The target is a carboxymuconolactone decarboxylase family protein from the Vibrio harveyi group.

Target sequence: MKEFGSLSERQRELISLNVANYNQCHYCVSGHTFSAKRIGLTLEECSDAQRGIAEDSGEQAMLFLSRTILERKGNISQDDIELAFYNGLTENQIIQVCAWTALNTFSNWVNNITKPKIDFPKIDII

Starting nanobody, numbered sequentially rather than by an antibody scheme: DVQLVESGGGLVQPGGSLRLSCAASESLFRYPFMAWYRQGPGEQRELVAVITKKGEPKYADSVKGRFTISRDNAKNMVYLLMSNLRPEDTAVYYCNRLSFRPWGQGTQVTVSS

The predicted pose of the binder on its target:
């Protein structure tokens, strides 16, 4: 499996927040907000990411693609792929959004099962 | 969060036209994309058209040449001009920021004789 080098650290955190919201993982929303703030994201950007919103067009397209993958259970259409390209994503980025979405879903489920203690500031699921 | 209110739907005969409107409760300048979706009976919601902040549109193949999306950022409005309507265009139509929420109530378009 390739590393996630086509997604910046910022882009990965935005996707993680959206996926954690989708999967209703309180631990993950709180942890990713903590990590995102350490790399310079604002609380507003983190809240927006939970809602699937970004002001940058590429980041908005990544959040939309991630949600589409989740809702369709990976059964995305050729039209969905073409929309991602139209909105500025590369083929490599599309694949990495899918992979990052899946990795975060696995992590969200594990944390929802194990219910670890939240050792960082608690952030509400929006 | 944003409130989206769709309007302009109705009953129309095949070959007819309708203009749908979407009023947003906040500035559209924040949103790189605005979109129209539709959901037919028993179907999943599908993307119909998207428009960038600069006004560059893209359409689903099923509506190309018949539908026109536009946005008026000063009025916080998005429009869908539908012409040469067909029975298969019957659906509830929704506008959206190219995001998974929120969704308005939508506006029903029914194409029937």
């Amino acid at each position: 499996m390739k590393e996630f080098g086509s997604l910046s650290e910022r882009q990965r955190e935005l996707i993680s927040l959206n996926v954690a919201n989708y999967n209703q993982c309180h631990y993950c929303v709180s942890g990713h907000t903590f990590s995102a703030k350490r790399i310079g994201l604002t609380l507003e950007e983190c809240s927006d990411a939970q809602r699937g919103i970004a002001e940058d067009s590429g980041e908005q397209a990544m959040l939309f693609l991630s949600r589409t993958i989740l809702e369709r259970k990976g059964n995305i259409s050729q039209d969905d792929i073409e929309l991602a390209f139209y909105n500025g994503l590369t083929e490599n980025q599309i694949i990495q959004v899918c992979a990052w979405t899946a990795l975060n879903t696995f992590s969200n489920w594990v944390n929802n099962i194990t219910k670890p203690k939240i050792d960082f500031p608690k952030i509400d699921i929006i | 969060d944003v409130q989206l209110v769709e309007s302009g739907g109705g009953l129309v005969q095949p070959g007819g036209s309708l203009r749908l409107s979407c009023a947003a409760s906040e500035s559209l300048f924040r949103y790189p994309f605005m979109a129209w979706y539709r959901q037919g009976p028993g179907e999943q919601r599908e993307l119909v058209a998207v428009i960038t902040k600069k006004g560059e549109p893209k359409y689903a193949d099923s509506v190309k040449g018949r539908f026109t999306i536009s946005r008026d950022n000063a009025k916080n409005m998005v429009y869908l001009l539908m012409s040469n309507l067909r029975p298969e265009d019957t659906a509830v139509y929704y506008c959206n920021r190219l995001s998974f929420r929120p969704w308005g109530q939508g506006t029903q378009v029914t194409v029937s004789s």

Every structure and binding outcome described here is computed, not measured.

## Design 1

Problem: What does p.Thr52Ser, in CDR2, do to the starting nanobody?

Solution: It is predicted to stabilize the complex greatly and becomes the running best. Thr52 only grazes target Tyr86, and Ser52 makes no steady contact. Elsewhere, binder Arg30 trades its salt bridge with target Asp48 for one with Glu44, and binder Tyr31 hydrogen-bonds to Asp48. The benefit may therefore be indirect.

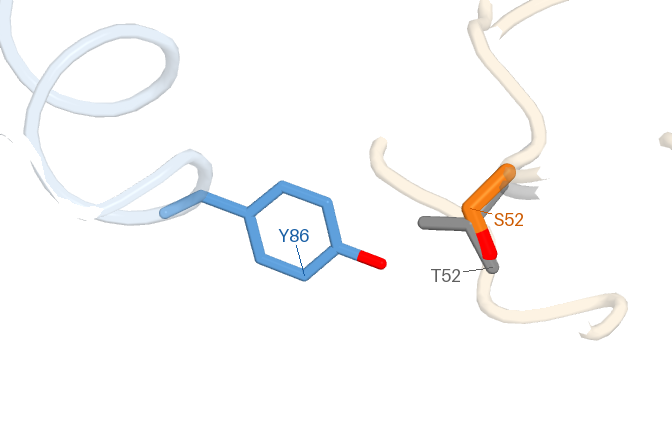
p.Thr52Ser near target Tyr86, with the old side chain gray, the new one orange and target residues blue. These views use one predicted model apiece and draw its polar contacts as dashes; the text counts only contacts that most of the models share.

## Design 2

Problem: How does p.Lys58Phe + p.Leu98Gly compare with the running best?

Solution: This better predicted binder becomes the running best. In CDR2, Phe58 gives up lysine's salt bridge to target Glu82 but lies against Glu82, Leu83 and Tyr86, a largely nonpolar patch suited to a ring. In CDR3, Gly98 loses leucine's contacts with target Gln60, Phe64 and Leu83. The pose shifts, and binder Phe33 reaches target Phe64. Neither substitution can be credited alone.

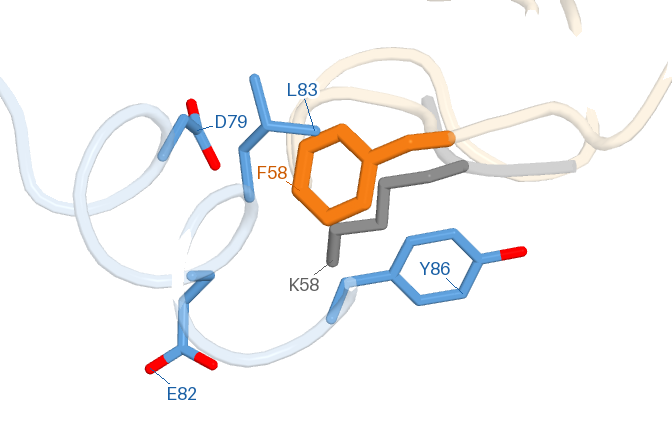
p.Lys58Phe with target Asp79, Glu82, Leu83 and Tyr86.

## Design 3

Problem: What follows from p.Ser52Asn in CDR2?

Solution: The score is essentially unchanged, and Ser52 stays. Neither side chain holds a steady contact with the target, which may explain the tolerance.

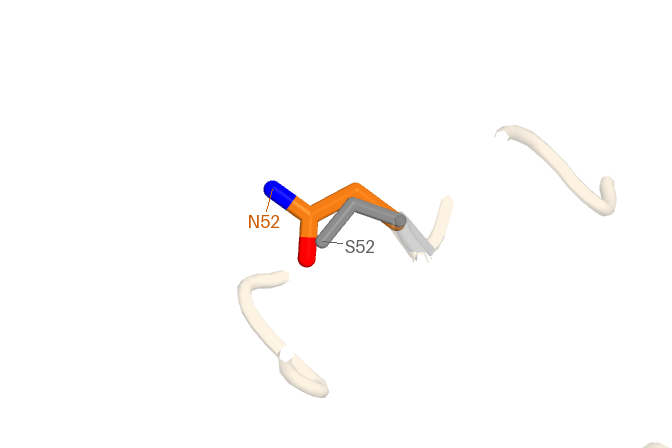
p.Ser52Asn, with no target residue near enough to draw.

## Design 4

Problem: What is the effect of p.Phe100Leu in CDR3?

Solution: The substitution is predicted to destabilize the complex and is dropped. Leucine keeps phenylalanine's contacts with target Arg67, Thr68 and Glu71 but misses Phe64. Binder Arg101 also loses its salt bridge to Glu71 and approaches the like-charged Arg67. A broad ring probably fills this site better.

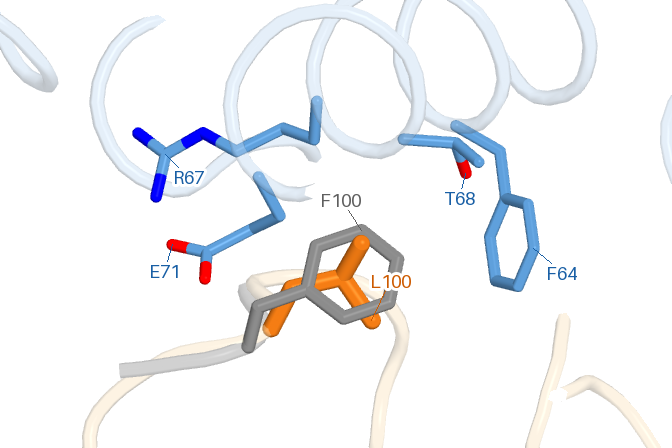
p.Phe100Leu with target Phe64, Arg67, Thr68 and Glu71.

## Design 5

Problem: How does p.Arg30Gln + p.Phe58Tyr fare?

Solution: It is inferior by the score, so the running best stands. In CDR1, Gln30 replaces a repulsion from target Arg51 with a hydrogen bond, but forfeits the salt bridge to target Asp48. Tyr58 keeps the ring's packing and adds hydrogen bonds to target Asp79. The lost salt bridge or the cost of burying a hydroxyl could be responsible.

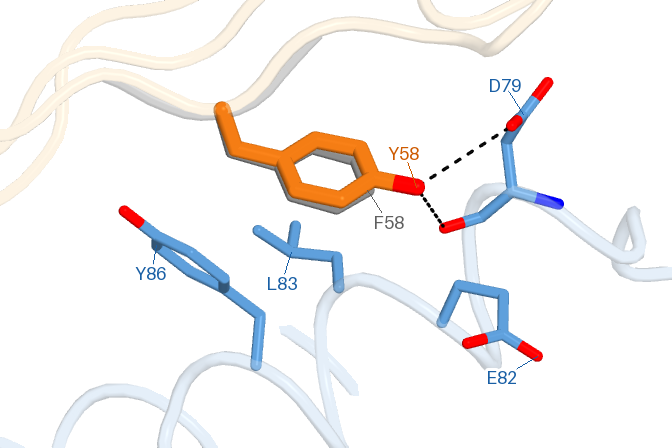
p.Phe58Tyr with target Asp79, Glu82, Leu83 and Tyr86.

## Design 6

Problem: What happens with p.Pro57Asn + p.Phe58Arg + p.Arg101Lys?

Solution: A far poorer predicted binder results, and it is discarded. It cannot be placed reliably on the target, so its contacts are unknown. The substitutions disturb three anchors: Pro57's backbone hydrogen bond to target Tyr86, the Phe58 packing, and CDR3 Arg101's hold on target Tyr22 and Glu71.

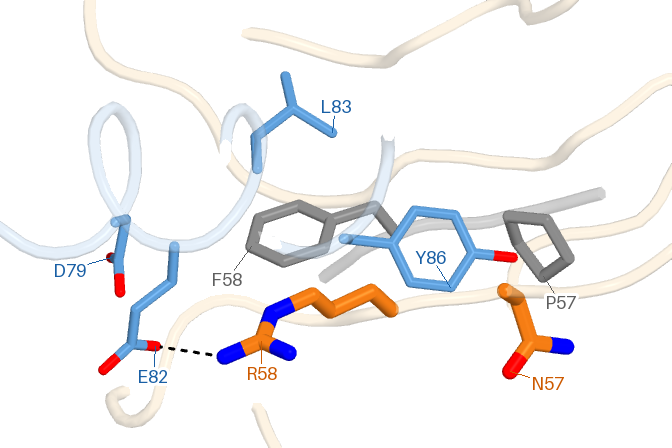
p.Phe58Arg and p.Pro57Asn with target Asp79, Glu82, Leu83 and Tyr86.

## Design 7

Problem: Where does p.Tyr31Trp + p.Pro57Leu + p.Arg101Ile rank?

Solution: It is far inferior by the score and is set aside. In CDR1, Trp31 rests on target Ile53 as tyrosine does. Leu57, however, loses the backbone hydrogen bond to target Tyr86, and nonpolar Ile101 cannot replace arginine's bonds to target Tyr22 and Glu71. These two losses are the likelier causes.

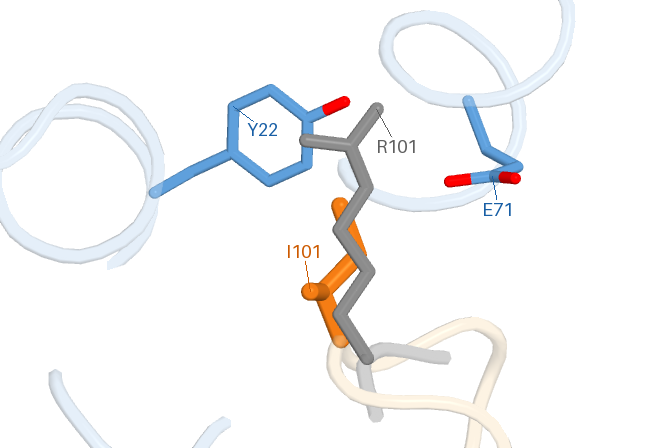
p.Arg101Ile with target Tyr22 and Glu71.

## Design 8

Problem: What does p.Phe58Gly do in CDR2?

Solution: It is predicted to destabilize the complex severely, and Phe58 stays. No dependable pose emerges. Glycine has no side chain to cover target Glu82, Leu83 and Tyr86, and it loosens the backbone. Because this substitution comes alone, it points to position 58 as a main anchor.

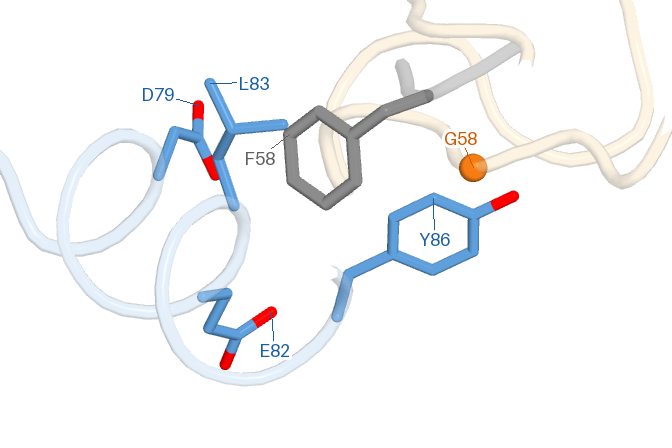
p.Phe58Gly with target Asp79, Glu82, Leu83 and Tyr86.

## Design 9

Problem: How does p.Arg101Gln, in CDR3, compare?

Solution: Predicted binding is about equal, and Arg101 is retained. Glutamine loses the contacts with target Tyr22 and turns the salt bridge with target Glu71 into a hydrogen bond. A neutral polar partner for Glu71 seems sufficient.

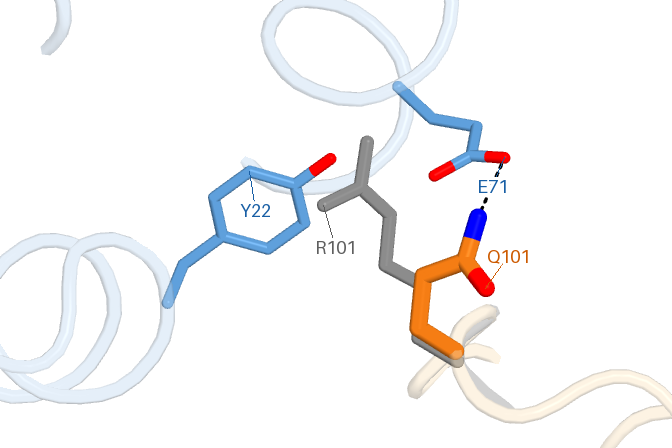
p.Arg101Gln with target Tyr22 and Glu71.

## Design 10

Problem: What comes of p.Arg97Leu + p.Gly98Asn, both in CDR3?

Solution: The pair gives a much poorer predicted binder and is not kept. Leu97 touches target Ile53 but loses arginine's hydrogen bond to the backbone of target Arg51. Asn98 bonds to the backbone of target Gly52 and Leu63 and meets Phe64, while binder Phe100 leaves target Arg67. The lost bond or crowding of the loop may outweigh the new contacts.

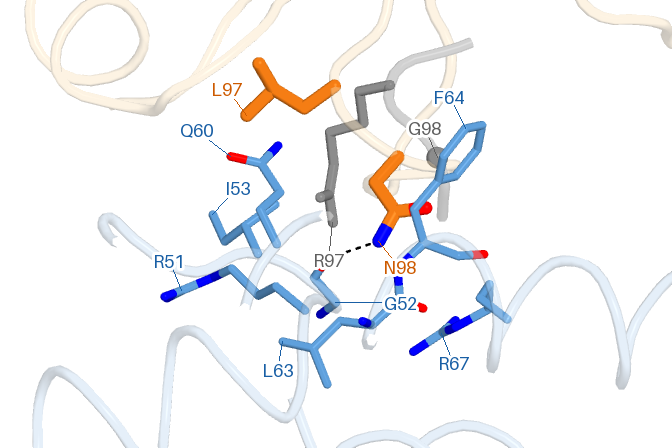
p.Gly98Asn and p.Arg97Leu with target Arg51, Gly52, Ile53, Gln60, Leu63, Phe64 and Arg67.

## Design 11

Problem: What is the result of p.Ser99Thr in CDR3?

Solution: Predicted stability hardly moves, so Ser99 remains. Both residues hydrogen-bond to target Arg67 through their own backbone, which probably makes the extra methyl group unimportant.

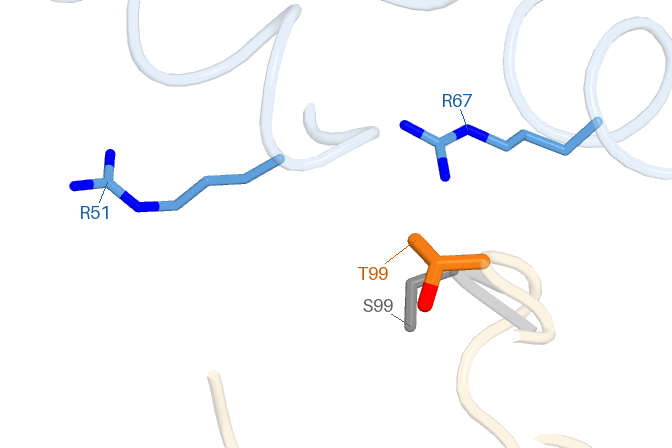
p.Ser99Thr with target Arg51 and Arg67.

## Design 12

Problem: How does the complex respond to p.Arg30Trp + p.Ala35Asp + p.Ser99Gln?

Solution: These substitutions are predicted to destabilize it greatly, and none is kept. Trp30 gives up the salt bridge to target Asp48 and only brushes Ile53. Asp35, in CDR1, puts a charge against hydrophobic target Phe64, where alanine has no steady contact. Gln99 reaches target Phe64 and Thr68 but loses the backbone bond to Arg67. Any of the three could contribute.

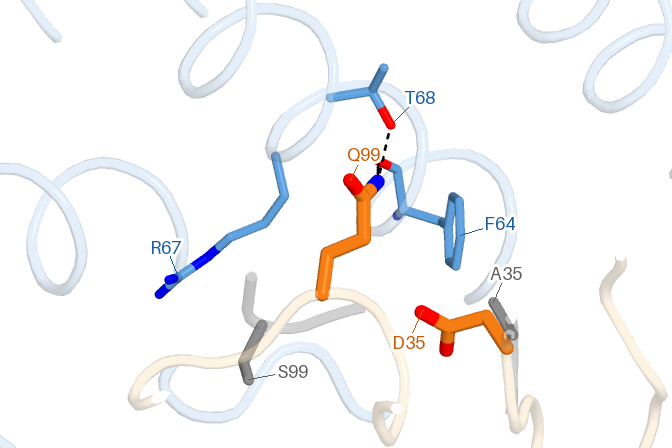
p.Ser99Gln and p.Ala35Asp with target Phe64, Arg67 and Thr68.

## Design 13

Problem: How does p.Val50Ile + p.Phe100Tyr perform?

Solution: It is a poorer predicted binder, leaving the running best in place. In CDR2, Ile50 meets target Leu83 just as valine does, and Tyr100 touches the same four target residues as phenylalanine, with no hydrogen bond for its hydroxyl. Small rearrangements occur elsewhere, but the contacts do not clearly explain the decline.

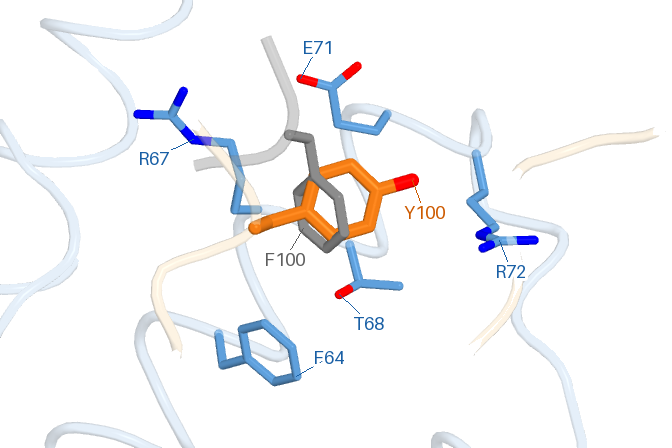
p.Phe100Tyr with target Phe64, Arg67, Thr68, Glu71 and Arg72.

## Design 14

Problem: What does p.Pro32Ile do in CDR1?

Solution: The design is level by the score, and Pro32 stays. Isoleucine keeps the contact with target Ile53 but loses Gln60. Binder Lys53 gains hydrogen bonds to the backbone of target Ala54 and Glu55, while binder Tyr31 leaves Ile53. Gains and losses appear to cancel.

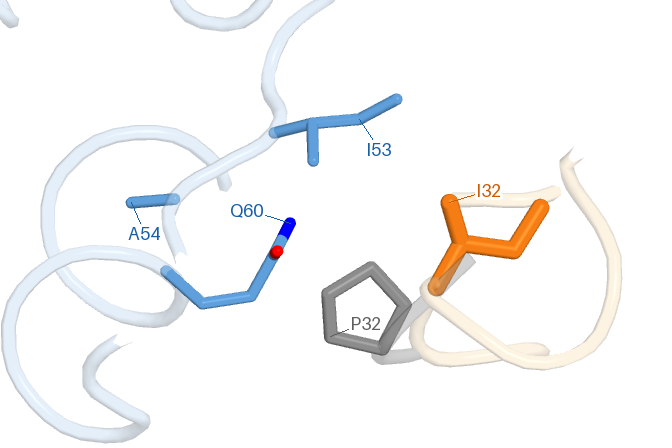
p.Pro32Ile with target Ile53, Ala54 and Gln60.

## Design 15

Problem: What is the outcome of p.Pro32Thr + p.Ile51Trp + p.Phe100Tyr?

Solution: Superior by the score, it becomes the running best. Thr32 leaves target Ile53, keeps Gln60 and hydrogen-bonds to the Ala54 backbone. Position 51, in CDR2, makes no steady contact before or after. Tyr100 now lies against target Arg51 and Arg67 and hydrogen-bonds to Asn18, a partner it lacks in design 13. Binder Lys54 gains a salt bridge to target Glu55. These polar bonds plausibly help, though no substitution is isolated.

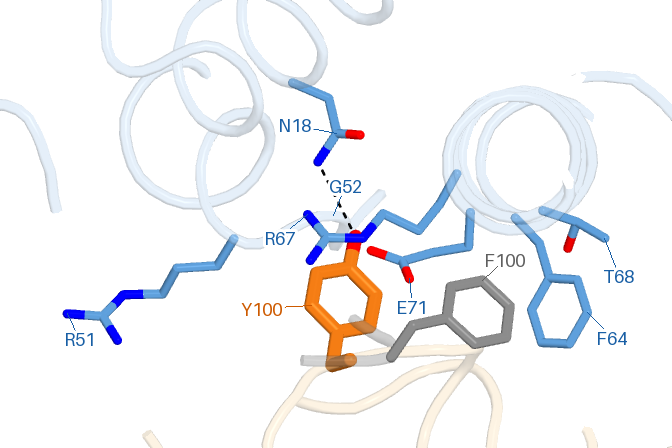
p.Phe100Tyr with target Asn18, Arg51, Gly52, Phe64, Arg67, Thr68 and Glu71.

## Design 16

Problem: What follows from p.Tyr31Ser + p.Gly98Arg?

Solution: The design is a far poorer predicted binder and is dropped. Ser31 loses tyrosine's packing on target Ile53. Arg98, unlike glycine, engages target Phe64, Arg67 and Thr68 closely and forms a salt bridge with Glu71. Meanwhile binder Lys54 loses target Glu55, and binder Arg97 loses its bond to target Arg51. The missing ring or the added bulk may unsettle these contacts.

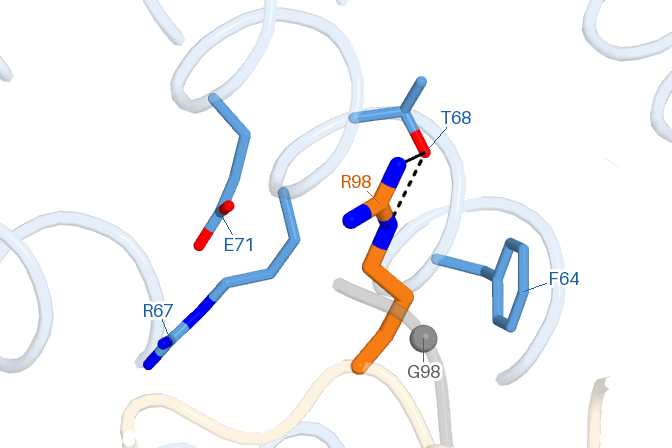
p.Gly98Arg with target Phe64, Arg67, Thr68 and Glu71.

## What the target wants

Design 15 is the overall best, far superior to the start by the score and with a confidently predicted interface. It carries p.Pro32Thr + p.Ile51Trp + p.Thr52Ser + p.Lys58Phe + p.Leu98Gly + p.Phe100Tyr.

Final sequence: DVQLVESGGGLVQPGGSLRLSCAASESLFRYTFMAWYRQGPGEQRELVAVWSKKGEPFYADSVKGRFTISRDNAKNMVYLLMSNLRPEDTAVYYCNRGSYRPWGQGTQVTVSS

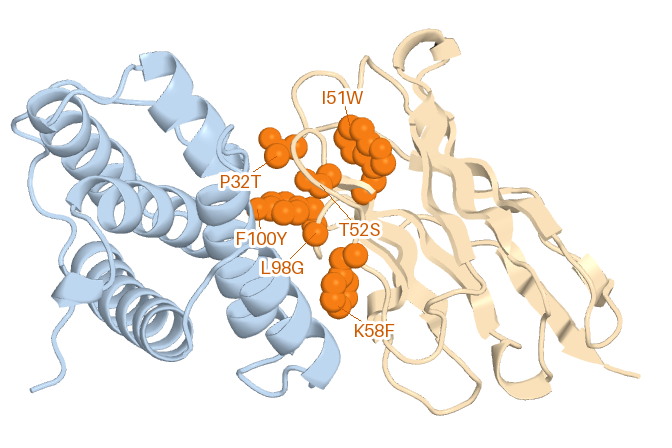
The final complex, with the target pale blue, the binder pale orange and side chains that differ from the start as orange spheres.

The predictions favor two aromatic anchors on the binder. One is Phe58, against target Glu82, Leu83 and Tyr86, with Pro57 bonding through its backbone alongside. The other is a ring at position 100 against target Arg67, with tyrosine appearing useful when its hydroxyl reaches Asn18. Target Phe64 is covered by nonpolar binder Phe33 and Ala35, and target Ile53 by binder Tyr31.

Around this packing, the favored binder offers Arg30 to target Glu44 and Asp48, Lys54 to Glu55, Thr32 to the Ala54 backbone and Arg97 to the Arg51 backbone. Binder position 101 accepts arginine or glutamine opposite target Glu71, position 52 serine or asparagine, and position 99 serine or threonine.

The predictions argue against glycine at binder position 58, leucine at 100 and a return to threonine at 52. With less certainty, since these substitutions come in combinations, they also disfavor replacing binder Arg30, Pro57 or Arg97, placing a charge against target Phe64, and enlarging binder Gly98, even when the larger residue adds contacts.